Scientist: How does an antibody grip a helical surface where acidic and polar side chains lie among small hydrophobic patches? Covering the patches also takes water away from their neighbours, which then need new partners. That is the problem on our target, from a putative Bradyrhizobium two-component system sensor protein with an Hpt domain.

The target sequence is: MTDLVQFDESVYQILVSELGEEDALEVLRTFLDDTSGKFSTLATKFEDRLELRREAHSIKSSSATFGFSVLSRLCRELEVGSATMEPAQMLEMVQKMQQSFEQAVVFAETNLLKSGATAA

The starting antibody Fv is: VH: EVQLVQSGAEVKKPGSSVKVSCKASGGIFRDYVISWVRQAPGQGLEWMGGILVIDGATNYAQKFQGRVTITADESTSTAYMELSSLRSEDTAVYYCARGSIRISPEDSGSWGQGTLVTVSS VL: NFMLTQPHSVSESPGKTVTISCTRSSGNNGIGLVYWYQQRPGSAPTTVIYRVINRPSGVPDRFSGSIDSSSNSASLTISGLKTEDEADYYCQSFGNVPGSLVFGGGTKLTVL

A model of the two together, with the target as the first chain:
Amino acid sequence: MTDLVQFDESVYQILVSELGEEDALEVLRTFLDDTSGKFSTLATKFEDRLELRREAHSIKSSSATFGFSVLSRLCRELEVGSATMEPAQMLEMVQKMQQSFEQAVVFAETNLLKSGATAA
Amino acid sequence: EVQLVQSGAEVKKPGSSVKVSCKASGGIFRDYVISWVRQAPGQGLEWMGGILVIDGATNYAQKFQGRVTITADESTSTAYMELSSLRSEDTAVYYCARGSIRISPEDSGSWGQGTLVTVSS
Amino acid sequence: NFMLTQPHSVSESPGKTVTISCTRSSGNNGIGLVYWYQQRPGSAPTTVIYRVINRPSGVPDRFSGSIDSSSNSASLTISGLKTEDEADYYCQSFGNVPGSLVFGGGTKLTVL
């Protein structure tokens, strides 16, 4: 429960070292924006298991890039299990993923975007 | 800036239906989540349901499931909320409120001006 | 589902600071993304804080939002209170069902 967000700062710092802080923040914002859109539609994809798996794979990869390891792990679990999960299990997984994403947004806005930019 | 303009006040009899409109201007309507929120006299805000415009997906609060229908018309940038089988307890101001599927300045939210629906015999 | 609990009312003098809490009733999860709305009598709500800490254009910087994960709560802080701040304040978060919203019960702020 309290582990819904776990930020791997070493992963994020590698991204910063490769892109520079300004560019890393820009791609972080794009990730948050794109992922928010995906979560807005995930509840409607339970009957299309291939589409659900594709979305989970996408979020898994992108969240891992920024160090949001809990979100990435939850997405992998849904991706691996989507073909055999009962609808109630899938909804529960999507709820956990959404909660983890919300915590990632809170963390990013309070610790990365706020502290890393003078133009807030 | 996004503005939401709602249809005018209505007086209805018990058992009838009401359909409230919410016209959006500004922004990219396809990206909106339009939520409908009501407020009975002297009471707080109560979420009724919402629609993701881009694919028409709806979600309704359990309390209103079966009585509420939310739709959106991209050609007119207008969302609608229809509430059926009205009772006196449905007397309230009905608001539309806009969110976005994007995390951007547009996600700061906008509220319509409200539509008073009075249900009386 | 869960509830968002706010104090029923708060009051404070002009020029002072008030904090309005918003506490999630179930679980030890963080409270998540929170929005704050101001509603003056006879008017529609307006957003004063979105996504925990952000102010919309036109909202004075004396309005601020914060989160306290240890108490599973969010707060709206209004410093330098003015009589025009007298209003009802609602917090809102996302519900357990994707796309759903949960509102707090509201707090009446009186500026004396």

Colleague: Every verdict on binding here comes from a calculated assessment of the interface, and the structures too are computed, not measured. Numbering is sequential along each chain, and each variant is made from, and compared with, the best design so far.

Scientist: What happens on changing VL asparagine 29 to methionine, in CDR-L1?

Colleague: It is predicted to impair binding severely. VL Asn29 rests against target Leu4, which might seem a good partner for methionine, but the variant has no reliable bound arrangement from which to read new contacts.

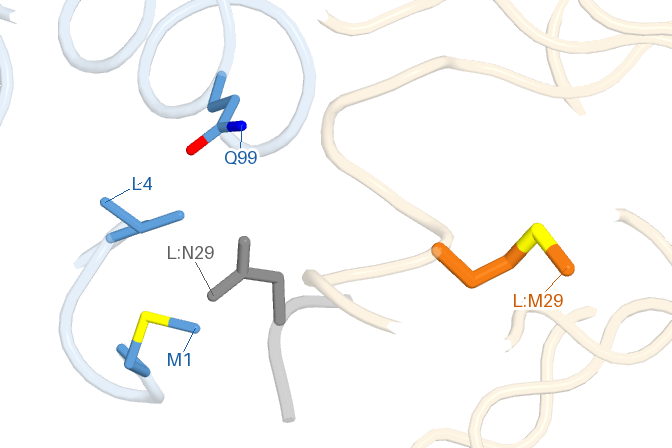
VL asparagine 29 to methionine is overlaid on the earlier pose, with the old side chain gray, the new one orange, and target Met1, Leu4 and Gln99 blue. Throughout, dashed lines are the polar contacts of just the one model drawn; a bond that most other predictions lack is treated as absent in the text.

Scientist: And VL leucine 33 to histidine, in the same loop?

Colleague: The calculation strongly disfavors it. VL Leu33 lies against target Glu102 and Val105. The histidine variant cannot be placed with confidence, so I can only infer that a polar ring suits this partly hydrophobic spot poorly.

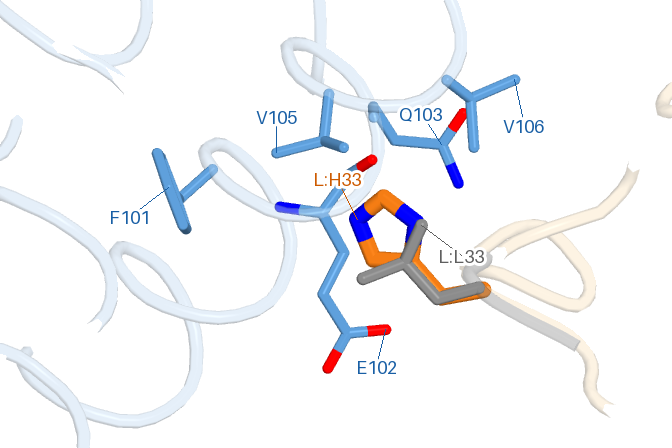
VL leucine 33 to histidine is overlaid on the earlier pose near target Glu102, Val105 and Val106.

Scientist: What about VH aspartate 55 to tyrosine, in CDR-H2?

Colleague: That is expected to be a much weaker binder. VH Asp55 only grazes target Thr44, and tyrosine's position is uncertain. Added bulk or lost charge could matter, but so light a contact does not explain the result.

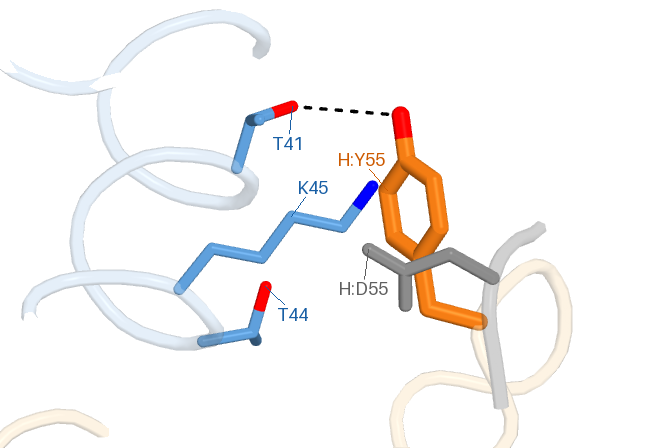
VH aspartate 55 to tyrosine is shown with target Thr41, Thr44 and Lys45.

Scientist: How does VL leucine 33 to lysine fare?

Colleague: It is predicted to diminish binding sharply, and no dependable complex emerges. Target Glu102 offers an opposite charge, but that presumably cannot compensate for replacing leucine's hydrophobic contact with target Val105.

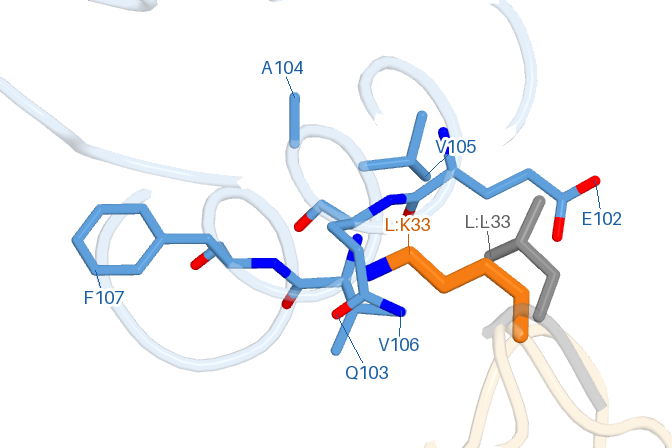
VL leucine 33 to lysine is overlaid on the earlier pose near target Glu102, Val105 and Val106.

Scientist: In CDR-L2, what about VL arginine 51 to tyrosine?

Colleague: It is heavily disfavored by the calculation. VL Arg51 forms a salt bridge with target Glu109. The variant's geometry is unresolved, but neutral tyrosine cannot supply that charge pairing, which is a likely cause.

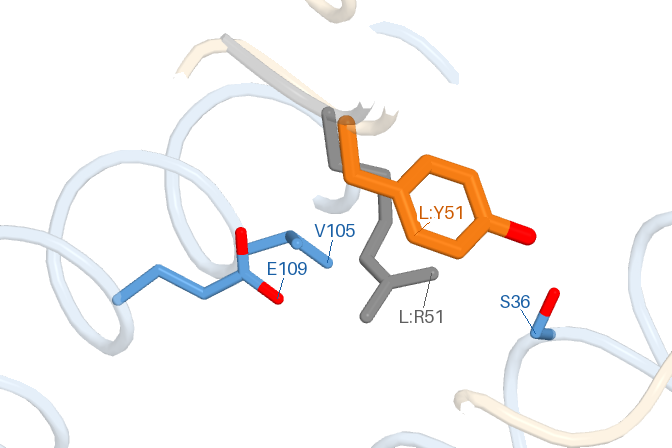
VL arginine 51 to tyrosine is overlaid on the earlier pose near target Ser36, Val105 and Glu109.

Scientist: And VL asparagine 29 to isoleucine?

Colleague: Predicted binding falls steeply. Where asparagine touches target Leu4, isoleucine has no trustworthy placement. The loop may prefer a small polar residue, although the contacts do not establish that.

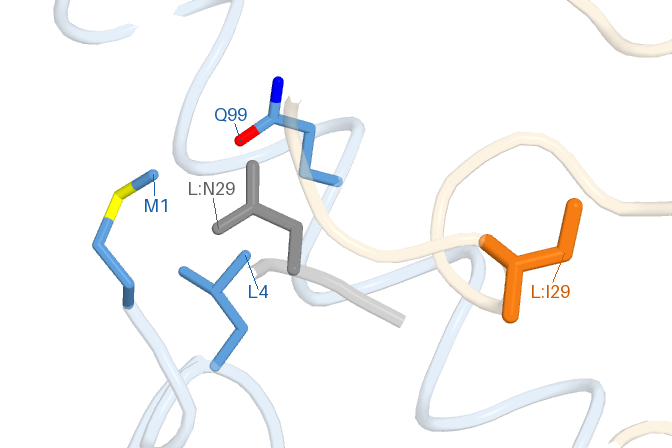
VL asparagine 29 to isoleucine is overlaid on the earlier pose near target Met1, Leu4 and Gln99.

Scientist: What does VL asparagine 54 to phenylalanine do in CDR-L2?

Colleague: It is predicted to impair binding greatly. VL Asn54 donates a hydrogen bond to target Glu109. No convincing complex is found for the variant, but phenylalanine has no side-chain donor and would probably leave that carboxylate short of a partner.

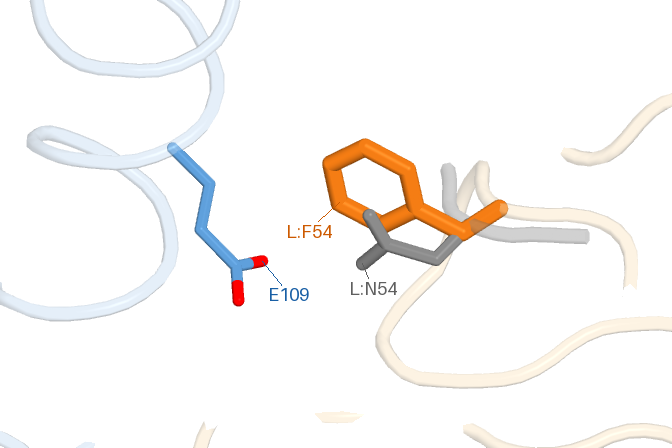
VL asparagine 54 to phenylalanine is shown with target Glu109.

Scientist: What about VL asparagine 29 to leucine?

Colleague: This too is expected to be a far weaker binder, with no clear binding mode. Methionine, isoleucine and leucine all fare alike, so lying beside target Leu4 is not enough to make this a position for a hydrophobic residue.

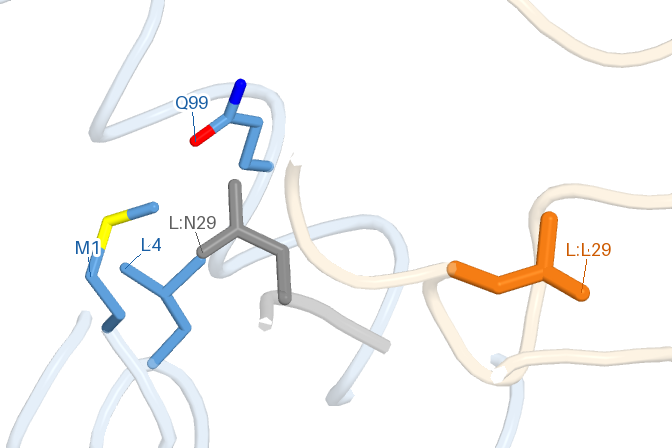
VL asparagine 29 to leucine is overlaid on the earlier pose near target Met1, Leu4 and Gln99.

Scientist: And VL isoleucine 53 to lysine, in CDR-L2?

Colleague: The calculation disfavors it by a wide margin. VL Ile53 sits against target Glu109, Thr110 and Lys114. The new lysine cannot be located reliably; it may give up compact packing and be repelled by target Lys114.

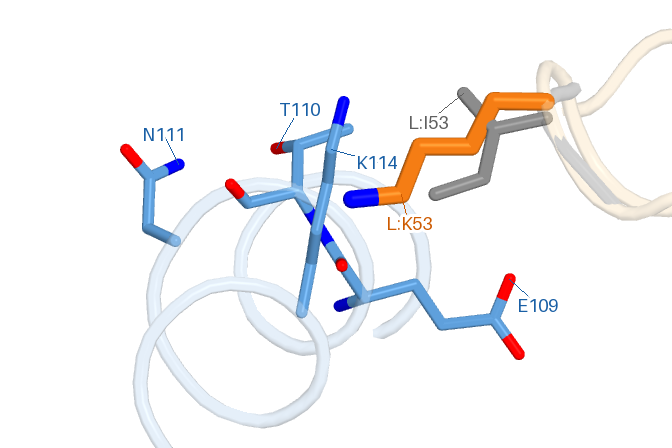
VL isoleucine 53 to lysine is overlaid on the earlier pose near target Glu109, Thr110 and Lys114.

Scientist: How about VL isoleucine 31 to threonine, in CDR-L1?

Colleague: Predicted binding is about the same, so the starting design remains the best design so far. A glancing contact with target Gln103 becomes a hydrogen bond from the VL Thr31 backbone, while VL Asn29 loses contact with target Leu4. The two changes may offset each other, or both may matter little.

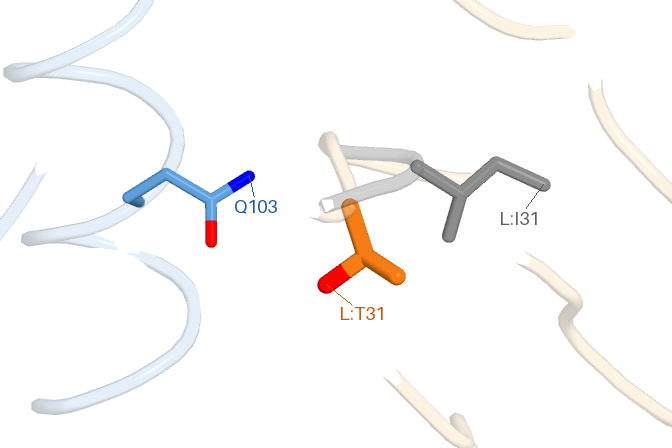
VL isoleucine 31 to threonine is shown with target Gln103.

Scientist: What about VL leucine 33 to phenylalanine?

Colleague: It is predicted to boost binding greatly and becomes the best design so far. VL Phe33 keeps the packing against target Glu102 and Val105, reaches target Val106, and hydrogen-bonds through its backbone to Glu102. The larger nonpolar ring plausibly covers the valine pair better than leucine does, without the cost of burying histidine's polarity or lysine's charge.

Its surroundings change too. The backbones of VL Gly30 and Ile31 gain hydrogen bonds to target Gln99 and Gln103, respectively, and VL Val52 meets target Val106. Meanwhile, VL Asn29 loses its packing against target Leu4, as does VL Phe94 against target Glu102.

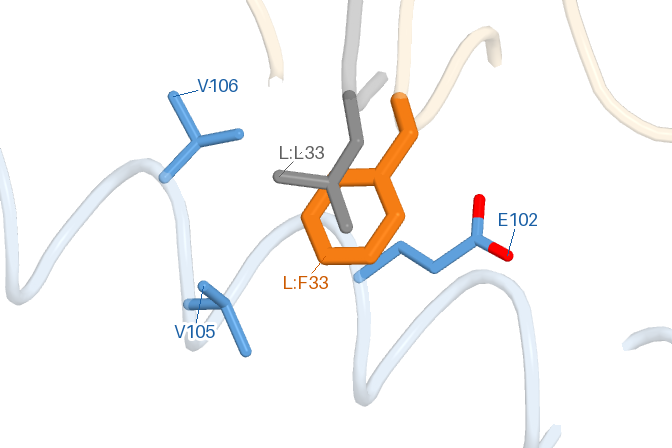
VL leucine 33 to phenylalanine is shown with target Glu102, Val105 and Val106.

Scientist: With VL Phe33 carried forward, what does VL proline 98 to methionine do in CDR-L3?

Colleague: It leaves predicted binding essentially unchanged and is not kept. Proline touches target Ala43 and Leu91; methionine retains Ala43 but exchanges Leu91 for target Val94 and Gln98. That looks like an even trade, perhaps because the longer reach comes with more flexibility.

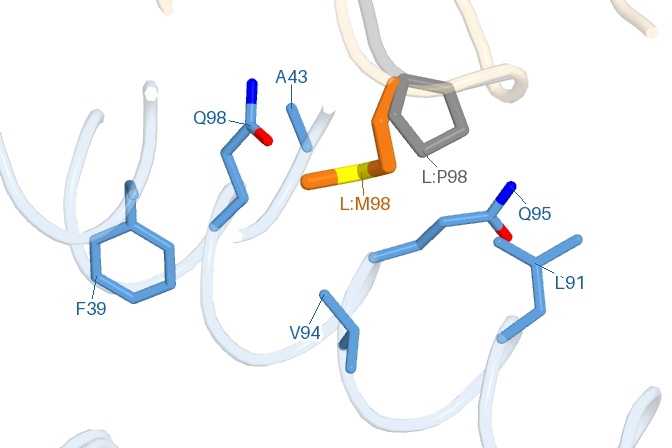
VL proline 98 to methionine is shown with target Ala43, Leu91, Val94 and Gln98.

Scientist: And VH isoleucine 103 to leucine, in CDR-H3?

Colleague: The calculation has no real preference, so isoleucine stays. Both isomers nestle against target Leu32, Ser36 and Val105 and make a backbone hydrogen bond to target Asp33. Leucine adds packing against Asp33, and VH Arg102 gains packing and a salt bridge there. In exchange, VH Leu52 loses contact with target Ser40, and VL Gly30 loses its bond to target Gln99.

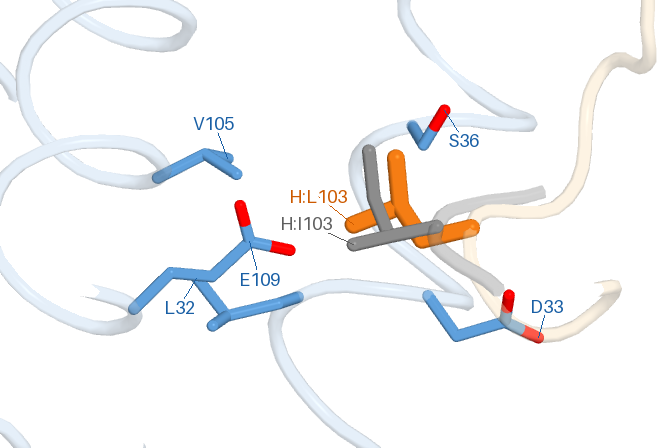
VH isoleucine 103 to leucine is shown with target Leu32, Asp33, Ser36 and Val105.

Scientist: What about VH isoleucine 103 to asparagine?

Colleague: That is expected to be a much weaker binder, and its bound arrangement is uncertain. Since leucine is tolerated and is not much larger, the likely problem is a polar amide facing target Leu32 and Val105.

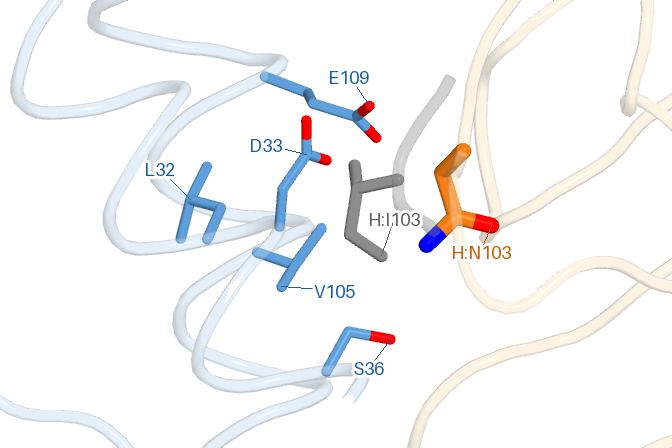
VH isoleucine 103 to asparagine is overlaid on the earlier pose near target Leu32, Asp33, Ser36 and Val105.

Scientist: How does VL phenylalanine 94 to arginine fare, in CDR-L3?

Colleague: It is predicted to improve binding and joins VL Phe33 in the best design so far. VL Phe94 only brushes target Glu102, whereas arginine forms a salt bridge with it and lies along target Gln98. The VH Ser104 backbone also gains a hydrogen bond to target Asp33. The benefit probably comes from replacing an underused ring with a charged partner for Glu102.

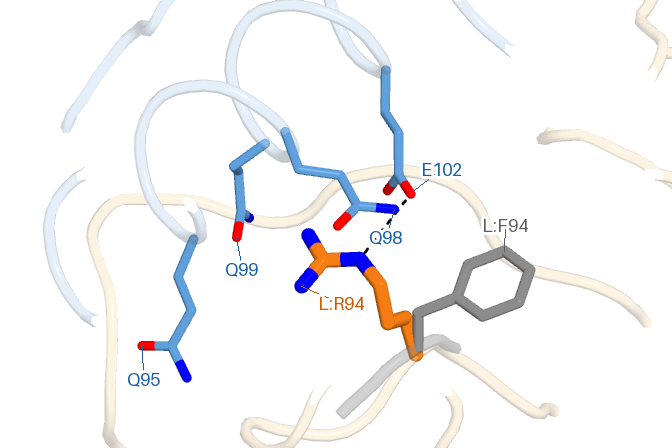
VL phenylalanine 94 to arginine is shown with target Gln95, Gln98, Gln99 and Glu102.

Scientist: On that background, what about VL phenylalanine 33 to asparagine?

Colleague: It is predicted to diminish binding drastically. There is no dependable complex to inspect, but a short polar side chain is unlikely to replace the ring's coverage of target Val105 and Val106.

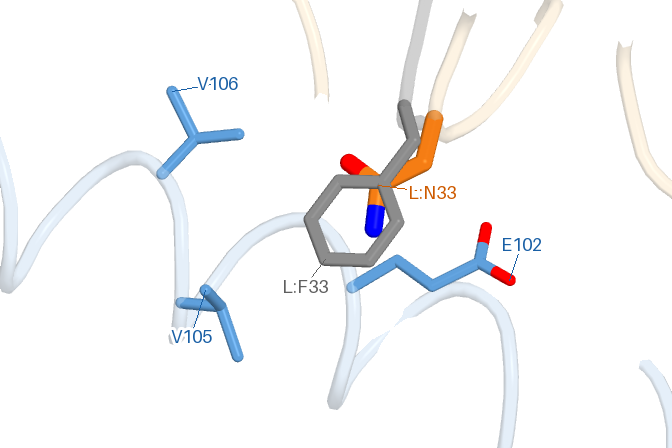
VL phenylalanine 33 to asparagine is shown with target Glu102, Val105 and Val106.

Scientist: And VL phenylalanine 33 to histidine?

Colleague: The calculation strongly disfavors it. Histidine keeps the backbone hydrogen bond to target Glu102, still lies against Glu102 and Val105, and even adds a bond to the Glu102 backbone. However, it loses target Val106, while VH Leu52 loses target Ser40 and VH Ser104 loses its bond to target Asp33. This suggests that nonpolar coverage matters more here than an extra hydrogen bond.

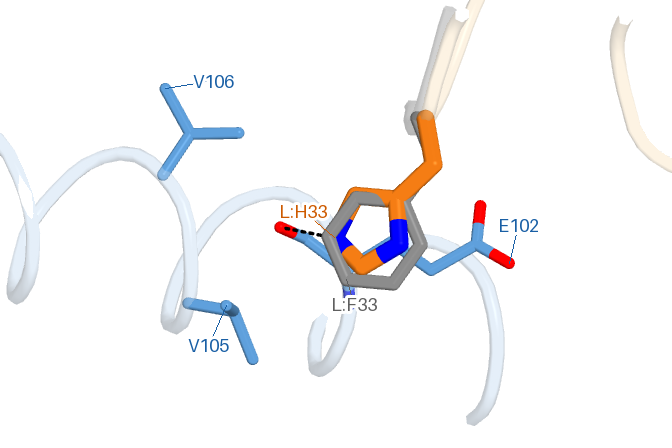
VL phenylalanine 33 to histidine is shown with target Glu102, Val105 and Val106.

Scientist: Which design ranks highest overall?

Colleague: The one combining two mutations, VL leucine 33 to phenylalanine and VL phenylalanine 94 to arginine. It is expected to be a far stronger binder than the start, and its interface is modelled with confidence.

Its sequence is: VH: EVQLVQSGAEVKKPGSSVKVSCKASGGIFRDYVISWVRQAPGQGLEWMGGILVIDGATNYAQKFQGRVTITADESTSTAYMELSSLRSEDTAVYYCARGSIRISPEDSGSWGQGTLVTVSS VL: NFMLTQPHSVSESPGKTVTISCTRSSGNNGIGFVYWYQQRPGSAPTTVIYRVINRPSGVPDRFSGSIDSSSNSASLTISGLKTEDEADYYCQSRGNVPGSLVFGGGTKLTVL

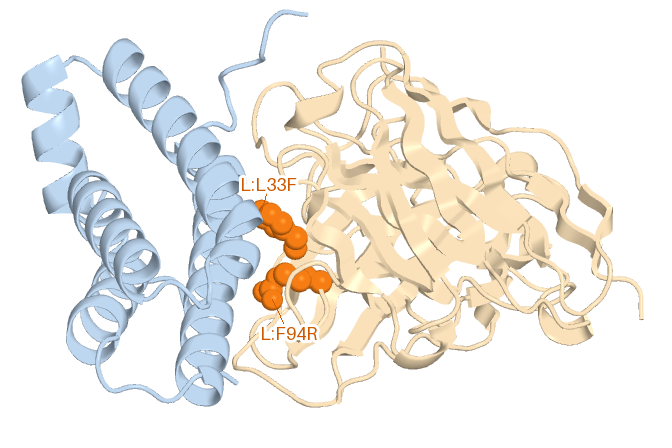
The whole final complex is shown with the target pale blue, the binder pale orange, and side chains that differ from the start as orange spheres.

Scientist: So what does this target want from a binder?

Colleague: The predictions favor hydrophobic side chains at two positions: phenylalanine at VL 33, covering target Val105 and Val106, and isoleucine or leucine at VH 103, against target Leu32 and Val105. They also favor partners for the nearby acids, with VL Arg94 at target Glu102, and VL Arg51 and Asn54 at target Glu109. In the final model, VH Arg102 pairs with target Asp33, VH Asp55 hydrogen-bonds to target Thr44, and backbone hydrogen bonds from CDR-H3, CDR-L1 and CDR-L3 support the interface.

They argue against polar or charged replacements at those two hydrophobic positions, lysine in place of VL Ile53, aromatic rings in place of VL Arg51, VL Asn54 or VH Asp55, and hydrophobic replacements for VL Asn29, though that last preference remains unexplained. A nearby acid alone does not justify a positive charge: the predictions favor one where it forms a salt bridge while the hydrophobic patches stay covered.